# Substitutions in a minibinder against an archaeal thioredoxin

The binder covers a patch of this archaeal thioredoxin made of a short helical stretch and its flanking loops, where hydrophobic side chains sit among charged and polar ones. The 69-residue minibinder meets it with helix 3, helix 4 and the loop between them. Every structure and binding effect described here is computed, with none measured.

Target sequence: MVELETLDSNSWKEFLSSPKAVLIIGKTGCISCDAWTRELSDWLGSDNPSTGVKFGKILLDAPRLTKFKIENQWIQNISILPHNSIFIDGKQVCQWPGKGIEKLQNHLDSSNISL

Starting binder: DEEEELEEEVRRFSERIRRKIERVWRRVRRRSRISRREFLRQVLLVLKYARGDENMEDDLEILAELLIQ

Backbone model:
Amino acid sequence: MVELETLDSNSWKEFLSSPKAVLIIGKTGCISCDAWTRELSDWLGSDNPSTGVKFGKILLDAPRLTKFKIENQWIQNISILPHNSIFIDGKQVCQWPGKGIEKLQNHLDSSNISL
Amino acid sequence: DEEEELEEEVRRFSERIRRKIERVWRRVRRRSRISRREFLRQVLLVLKYARGDENMEDDLEILAELLIQ
């Protein structure tokens, strides 16, 4: 079973350095973010999910994310939440706005990640 | 003018936060080579979606530490 990990100031850096990581960006009180989290968590629990892909989320209104934001300045350009990104070996390879399992699967496929 | 647009965005924060930004700027400008324009960009990035004056002040202190080193 793969679970969606909620990241904080102490965990985001190691998470992003994983071989294959999917990062979800949201904020507290974002209804679409909550819906995406629920949909994604359900999907991760119902599949035979691929080993080696980690899923995590960051809430931008959480405290002490200064270094994360400074080191990940692509966040400046986010206008729609939830927002998604794929990291391979610590490097961002794509990002896209909005929720949806099919969209996630398409981006994973385009990044040569099999689930 | 980009700097003027950044200053306008900063004016939208509470007076407490605006004063903190200026106190941090005075400290940072003396100890780094960052321009006012770039400093304000970093402030707005760090405070994007931030909630609560106390949390914002804490984040601004961390930003100051990162910019000074």
């Amino acid at each position: 079973m793969v679970e969606l990990e909620t990241l904080d100031s102490n965990s985001w850096k190691e998470f992003l350095s994983s071989p294959k990581a999917v990062l979800i960006i949201g904020k507290t009180g974002c209804i679409s973010c909550d819906a995406w989290t629920r949909e994604l968590s359900d999907w991760l629990g119902s599949d035979n999910p691929s080993t080696g892909v980690k899923f995590g989320k960051i809430l931008l209104d959480a405290p002490r994310l200064t270094k994360f934001k400074i080191e990940n300045q692509w966040i400046q350009n986010i206008s729609i939440l939830p927002h998604n990104s794929i990291f391979i070996d610590g490097k961002q390879v794509c990002q896209w706005p909005g929720k949806g399992i099919e969209k996630l699967q398409n981006h994973l496929d385009s990044s040569n990640i099999s689930l | 003018d980009e700097e003027e647009e950044l200053e306008e965005e900063v004016r939208r924060f509470s007076e407490r936060i605006r004063r903190k930004i200026e106190r941090v700027w005075r400290r940072v400008r003396r100890r780094s080579r960052i321009s006012r324009r770039e400093f304000l960009r970093q402030v707005l990035l760090v405070l994007k979606y931030a909630r609560g004056d106390e949390n914002m002040e804490d984040d601004l202190e961390i930003l100051a530490e990162l910019l000074i080193q």

Substitutions are always in the binder. Each variant is built on, and compared with, the current lead, initially the starting design.

## Arg51Pro and Leu66Gln

Arg51, in the loop, forms a salt bridge with target Asp61, while Leu66, in helix 4, rests against target Lys67. The variant is a far poorer predicted binder. Proline hardly reaches Asp61, and glutamine shifts to target Ile70. Losing the charge pair and constraining the loop could both contribute.

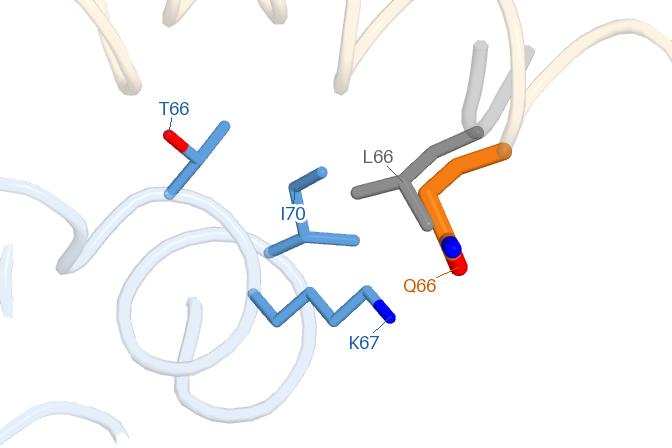
Leu66Gln near target Thr66, Lys67 and Ile70, with the old side chain gray, the new one orange and target residues blue. Here and below, any dashes link polar atoms that lie close in one sampled model; a bond that most other predictions lack is treated as absent in the text.

## Val46Thr and Asp59Ala

Val46, in helix 3, lies against target Thr66 and Ile70. Asp59, in helix 4, hydrogen-bonds to Thr66 and the target's Arg64 backbone. Changing both is predicted to diminish binding sharply, and no reliable complex emerges. Threonine may bring unwelcome polarity to a hydrophobic contact, and alanine has no side-chain hydrogen-bond acceptor.

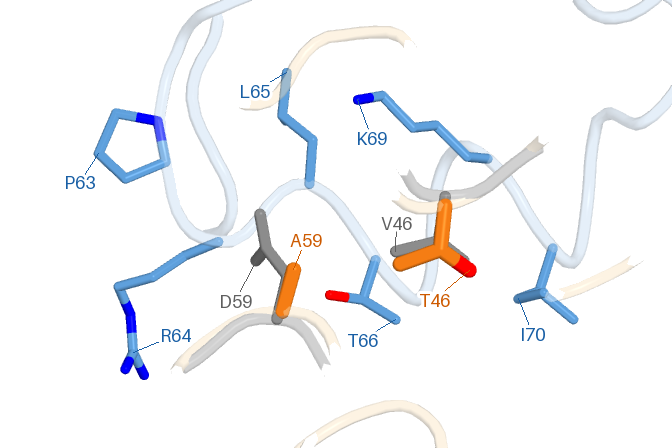
Val46Thr and Asp59Ala, overlaid on the earlier pose, near target Arg64, Thr66 and Ile70.

## Arg51Gln and Leu63Val

Arg51 pairs with target Asp61, and Leu63, in helix 4, contacts target Ile70. This variant is predicted to bind worse. Neutral glutamine only grazes Asp61, and the shorter valine leaves Ile70, just brushing target Thr66. Lost charge, lost reach or both may be responsible.

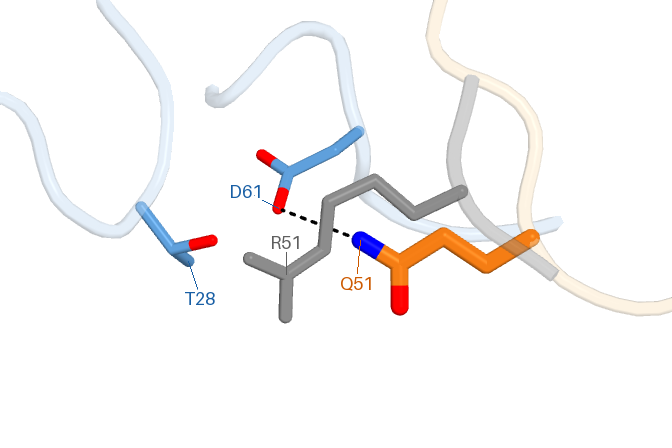
Arg51Gln near target Thr28 and Asp61.

## Gln42Val and Leu63Gln

Gln42, in helix 3, and Leu63 both touch target Ile70, and Gln42 also hydrogen-bonds to target Gln73. The pair is predicted to be very harmful. The binder's placement becomes uncertain, so any explanation is tentative: a shorter residue at 42 and a polar one at 63 may leave Ile70 poorly covered.

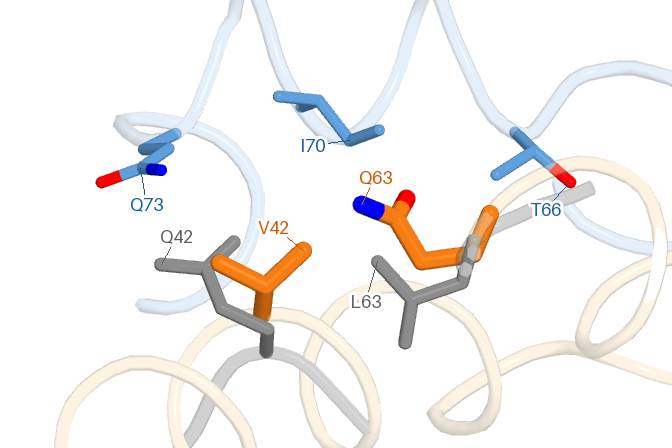
Leu63Gln and Gln42Val near target Thr66, Ile70 and Gln73.

## Leu45Lys and Ile62Met

Leu45, in helix 3, nestles among target Lys69, Ile70, Gln73 and Gln76, while Ile62, in helix 4, touches target Thr66. The result is a much poorer predicted binder, with no trustworthy binding geometry. Placing a positive charge beside Lys69 is a plausible cause, though the methionine may share the blame.

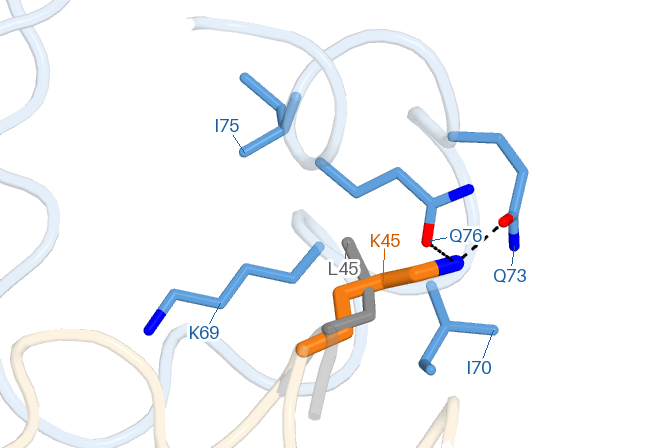
Leu45Lys near target Lys69, Ile70, Gln73 and Gln76.

## Lys48Arg and Asp58Glu

Lys48, in the loop, touches target Gln76 and makes a backbone hydrogen bond with target Lys69. Asp58, in helix 4, has no stable contact. These substitutions are predicted to boost binding, and the variant becomes the current lead. Arginine hydrogen-bonds to the target backbone at Gln76 and Ile78, and glutamate forms a salt bridge with target Arg64. Both keep their charge, so extra reach and arginine's additional donors probably help.

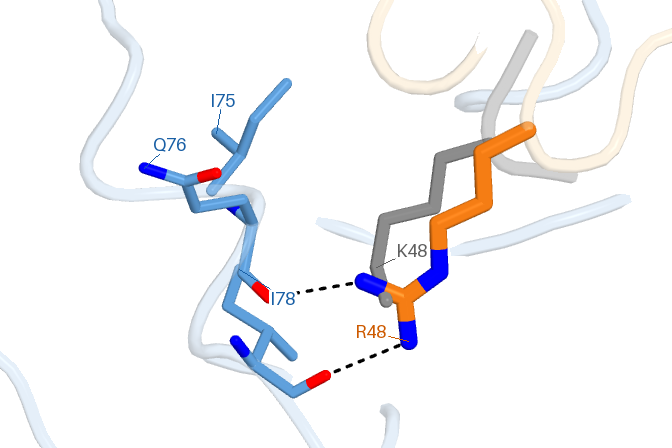
Lys48Arg near target Ile75, Gln76 and Ile78.

## Arg48Tyr and Glu58Phe

Arg48 binds the target backbone at Gln76 and Ile78, and Glu58 pairs with target Arg64. Swapping in aromatics is predicted to be harmless but no improvement, so the current lead stays. Tyrosine keeps a hydrogen bond to the Ile78 backbone and touches target Leu60, while phenylalanine lies against Arg64. Ring packing may compensate for the lost polar interactions.

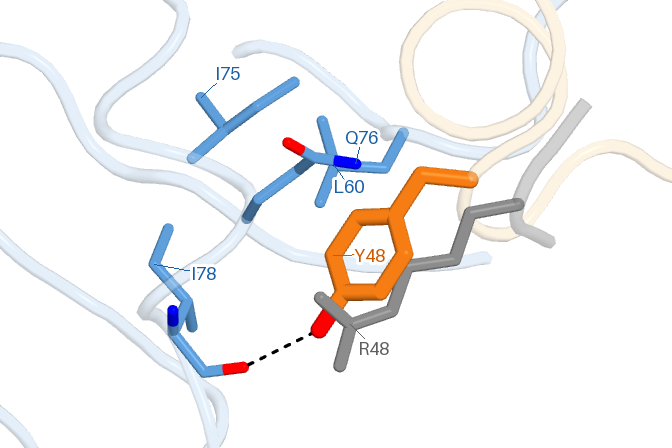
Arg48Tyr near target Leu60, Gln76 and Ile78.

## Arg48His and Asp59Gln

Arg48 again holds the target backbone, while Asp59 hydrogen-bonds to target Thr66 and the Arg64 backbone. The variant is predicted to bind far worse. Histidine still bonds to the target backbone, at Ile75 and Ile78, but glutamine retains only a backbone hydrogen bond with Thr66. That casts suspicion on position 59, without isolating it.

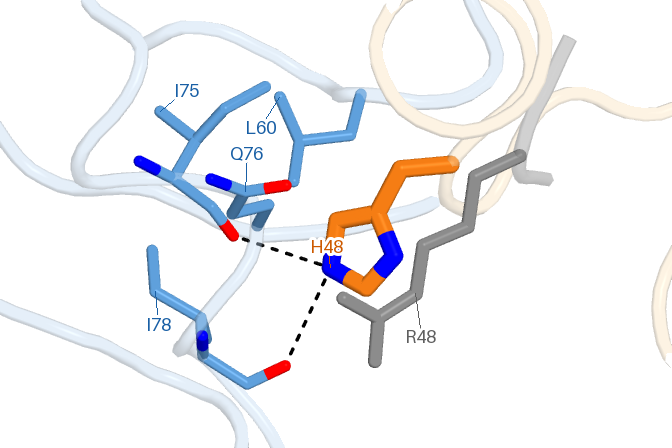
Arg48His near target Ile75, Gln76 and Ile78.

## Tyr49Trp and Ala50Leu

In the loop, Tyr49 touches target Lys27, Leu60, Asp61 and Leu81, whereas Ala50 makes no lasting contact. This is a better predicted binder and takes over as the current lead. Tryptophan keeps only Leu60 and Asp61, but leucine now reaches Asp61 as well. The added packing at 50 is a plausible source of the gain, although the two changes are not separated.

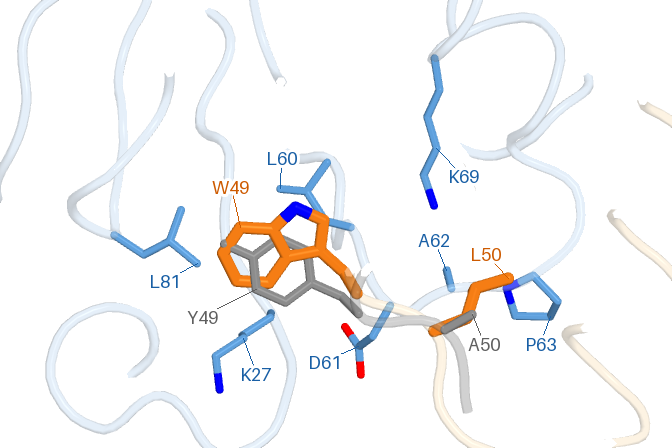
Tyr49Trp and Ala50Leu near target Lys27, Leu60, Asp61 and Leu81.

## Val46Asn and Asp59Leu

Val46 sits against target Thr66 and Ile70. Asp59 touches target Pro63 and hydrogen-bonds to the Arg64 backbone. The combination is predicted to be severely harmful, leaving no dependable model of the complex. It likely mismatches both sites, putting an amide against hydrophobic surface and a hydrocarbon where an acceptor was.

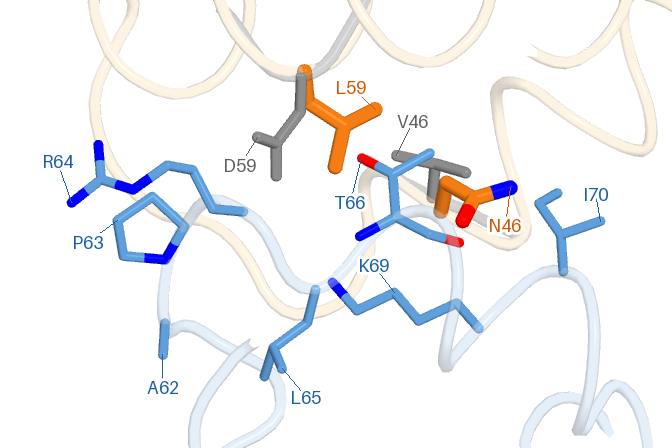
Asp59Leu and Val46Asn, overlaid on the earlier pose, near target Arg64, Thr66 and Ile70.

## Gln42Leu and Trp49Tyr

Gln42 contacts target Ile70 and Gln73, and Trp49 covers target Leu60 and Asp61. Together the substitutions are predicted to be helpful, giving a new current lead. Leucine stays on Ile70, probably a better hydrophobic match, and the restored tyrosine regains target Lys27. Gln42's hydrogen bond disappears, but binder Arg41 now bonds to target Gln73 and Gln76. The lead retains Leu50 and evidently does not need tryptophan.

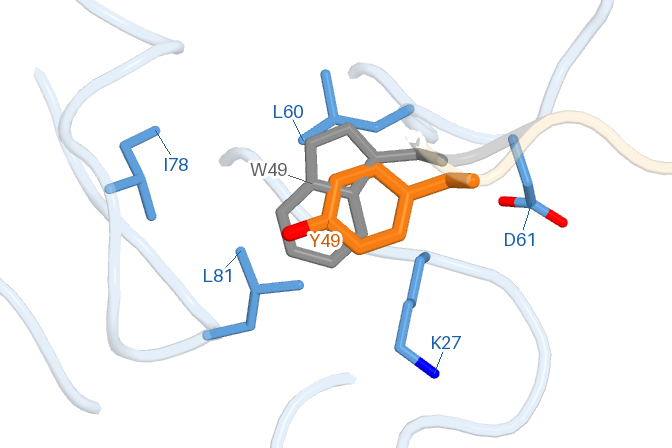
Trp49Tyr near target Lys27, Leu60 and Asp61.

## Leu45Gln and Leu63Tyr

Leu45 fits among target Lys69, Gln73, Ile75 and Gln76, and Leu63 spans target Thr66 and Ile70. Replacing both is predicted to diminish binding greatly. Glutamine gains a hydrogen bond to the Lys69 backbone but loses Ile75, and tyrosine loses Thr66. Binder Arg41 and Leu42 also let go of the target. Polarity at 45 and bulk at 63 may each unsettle the fit.

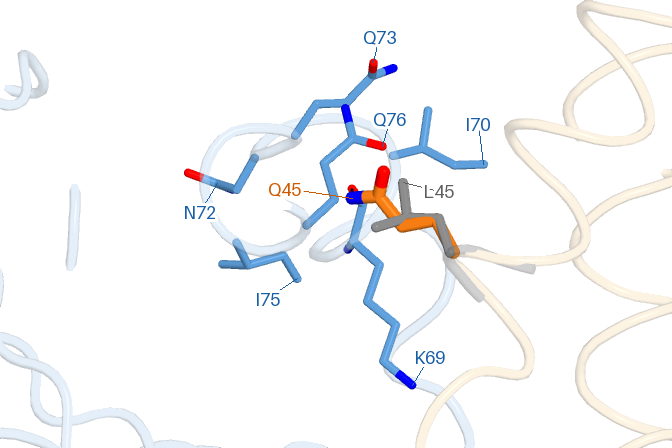
Leu45Gln near target Lys69, Gln73, Ile75 and Gln76.

## Leu45Phe and Leu66Ile

Leu45 occupies that same site, and Leu66 lies against target Thr66 and Lys67. The variant is predicted to bind about equally well and is not carried forward. Phenylalanine keeps leucine's partners and isoleucine adds target Ile70, though binder Arg41 loses its hydrogen bonds. Both positions seem to tolerate these hydrophobic alternatives.

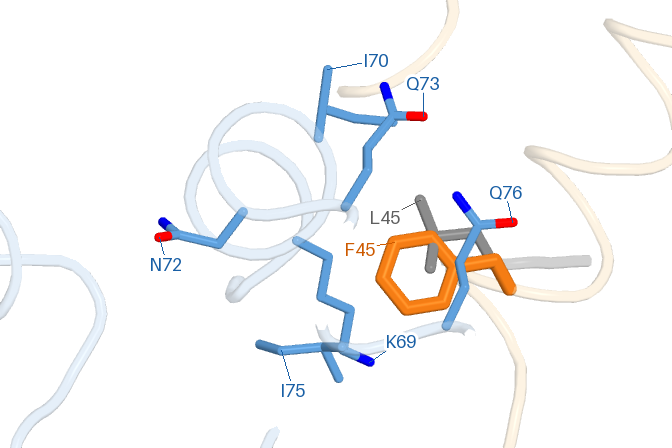
Leu45Phe near target Lys69, Gln73, Ile75 and Gln76.

## Arg41Lys and Leu50Tyr

Arg41, in helix 3, hydrogen-bonds to target Gln73 and Gln76, while Leu50 touches target Asp61. This is a poorer predicted binder. Lysine finds no stable partner, tyrosine extends to target Ala62 and Pro63, and binder Val46 slips off target Ile70. The previous variant lost Arg41's bonds without a net penalty, so that loss may not be the whole explanation.

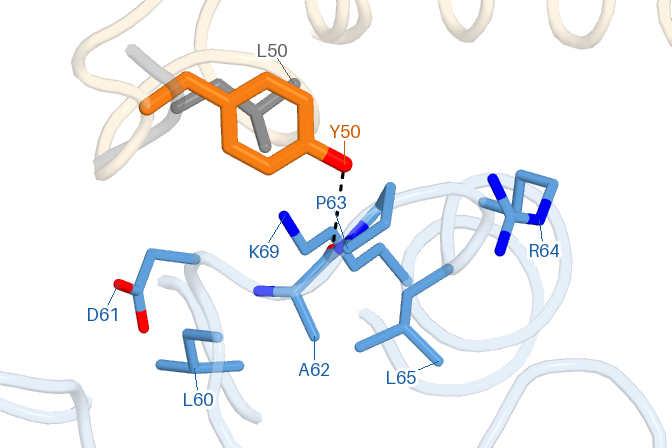
Leu50Tyr near target Asp61, Ala62 and Pro63.

## Asp59Leu and Leu66Met

Asp59 hydrogen-bonds to the target's Arg64 backbone, and Leu66 touches target Thr66 and Lys67. The variant is predicted to bind much worse and cannot be placed with confidence. Methionine is a mild change, so removing the aspartate is the likelier cause, consistent with the other variants at 59.

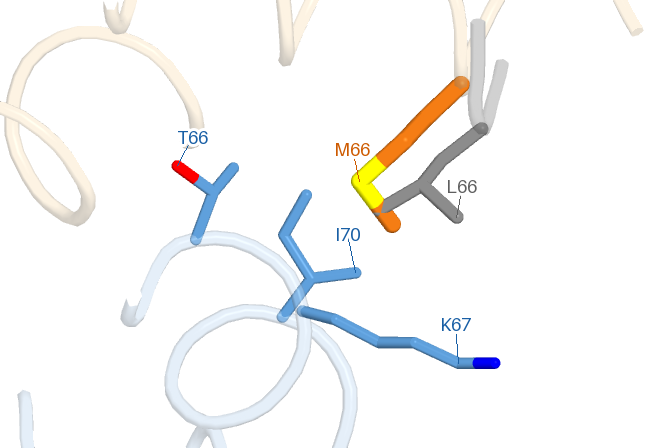
Leu66Met near target Thr66, Lys67 and Ile70.

## Leu50Asp and Asn55Phe

Leu50 rests on target Asp61, and Asn55, in helix 4, on target Pro63. The pair is predicted to be harmful, leaving the current lead in place. Phenylalanine keeps Pro63, while aspartate leaves Asp61 for a salt bridge with target Lys69. That bridge may not repay the lost packing and a like charge near Asp61.

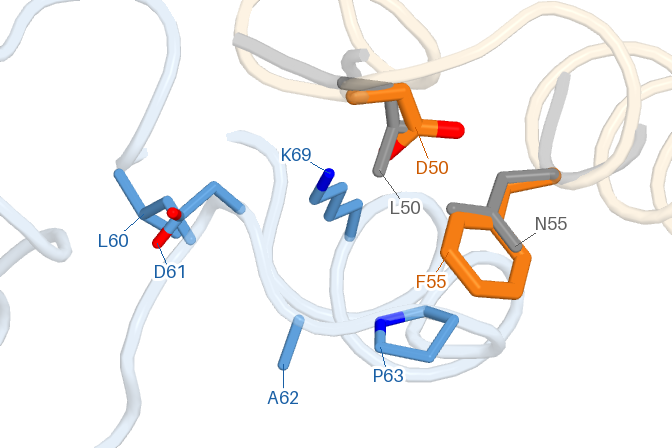
Leu50Asp and Asn55Phe near target Asp61, Pro63 and Lys69.

## The resulting design

The best design carries Gln42Leu, Lys48Arg, Ala50Leu and Asp58Glu. It is a far better predicted binder than the start, with a confidently modelled interface.

Final binder: DEEEELEEEVRRFSERIRRKIERVWRRVRRRSRISRREFLRLVLLVLRYLRGDENMEEDLEILAELLIQ

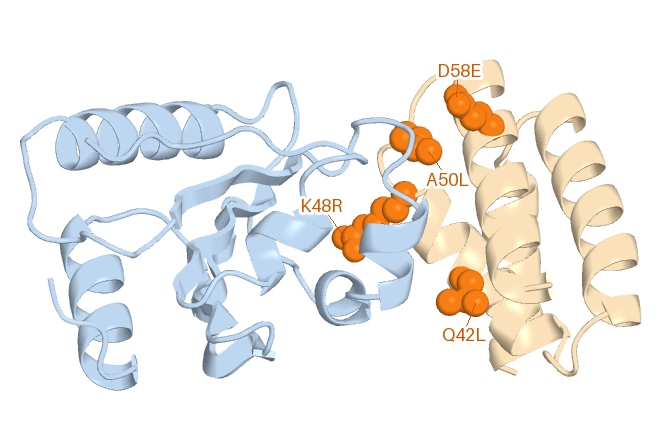
The whole final complex, with the target pale blue, the binder pale orange and side chains that differ from the start as orange spheres.

## What this target wants from a binder

The predictions favor hydrophobic cover for target Thr66, Lys67 and Ile70, supplied by binder Leu42, Val46, Ile62, Leu63 and Leu66, with isoleucine tolerated at 66. Binder position 45 suits leucine or phenylalanine, reaching target Ile75. In the binder's loop, Tyr49 and Leu50 are favored against target Leu60 and Asp61.

Around this core, the predictions favor an aspartate at binder position 59 to hydrogen-bond to the target's Arg64 backbone, and a donor such as arginine at 48 for the backbone around target Ile78. Glutamate at 58 suits target Arg64, although tyrosine at 48 with phenylalanine at 58 does about as well.

The changes to avoid are replacing binder Asp59, Leu63 or Arg51, and putting polar residues at 45 or 46. Every variant that does so is predicted to bind worse, but substitutions always come in pairs here, so these position-by-position preferences remain inferences.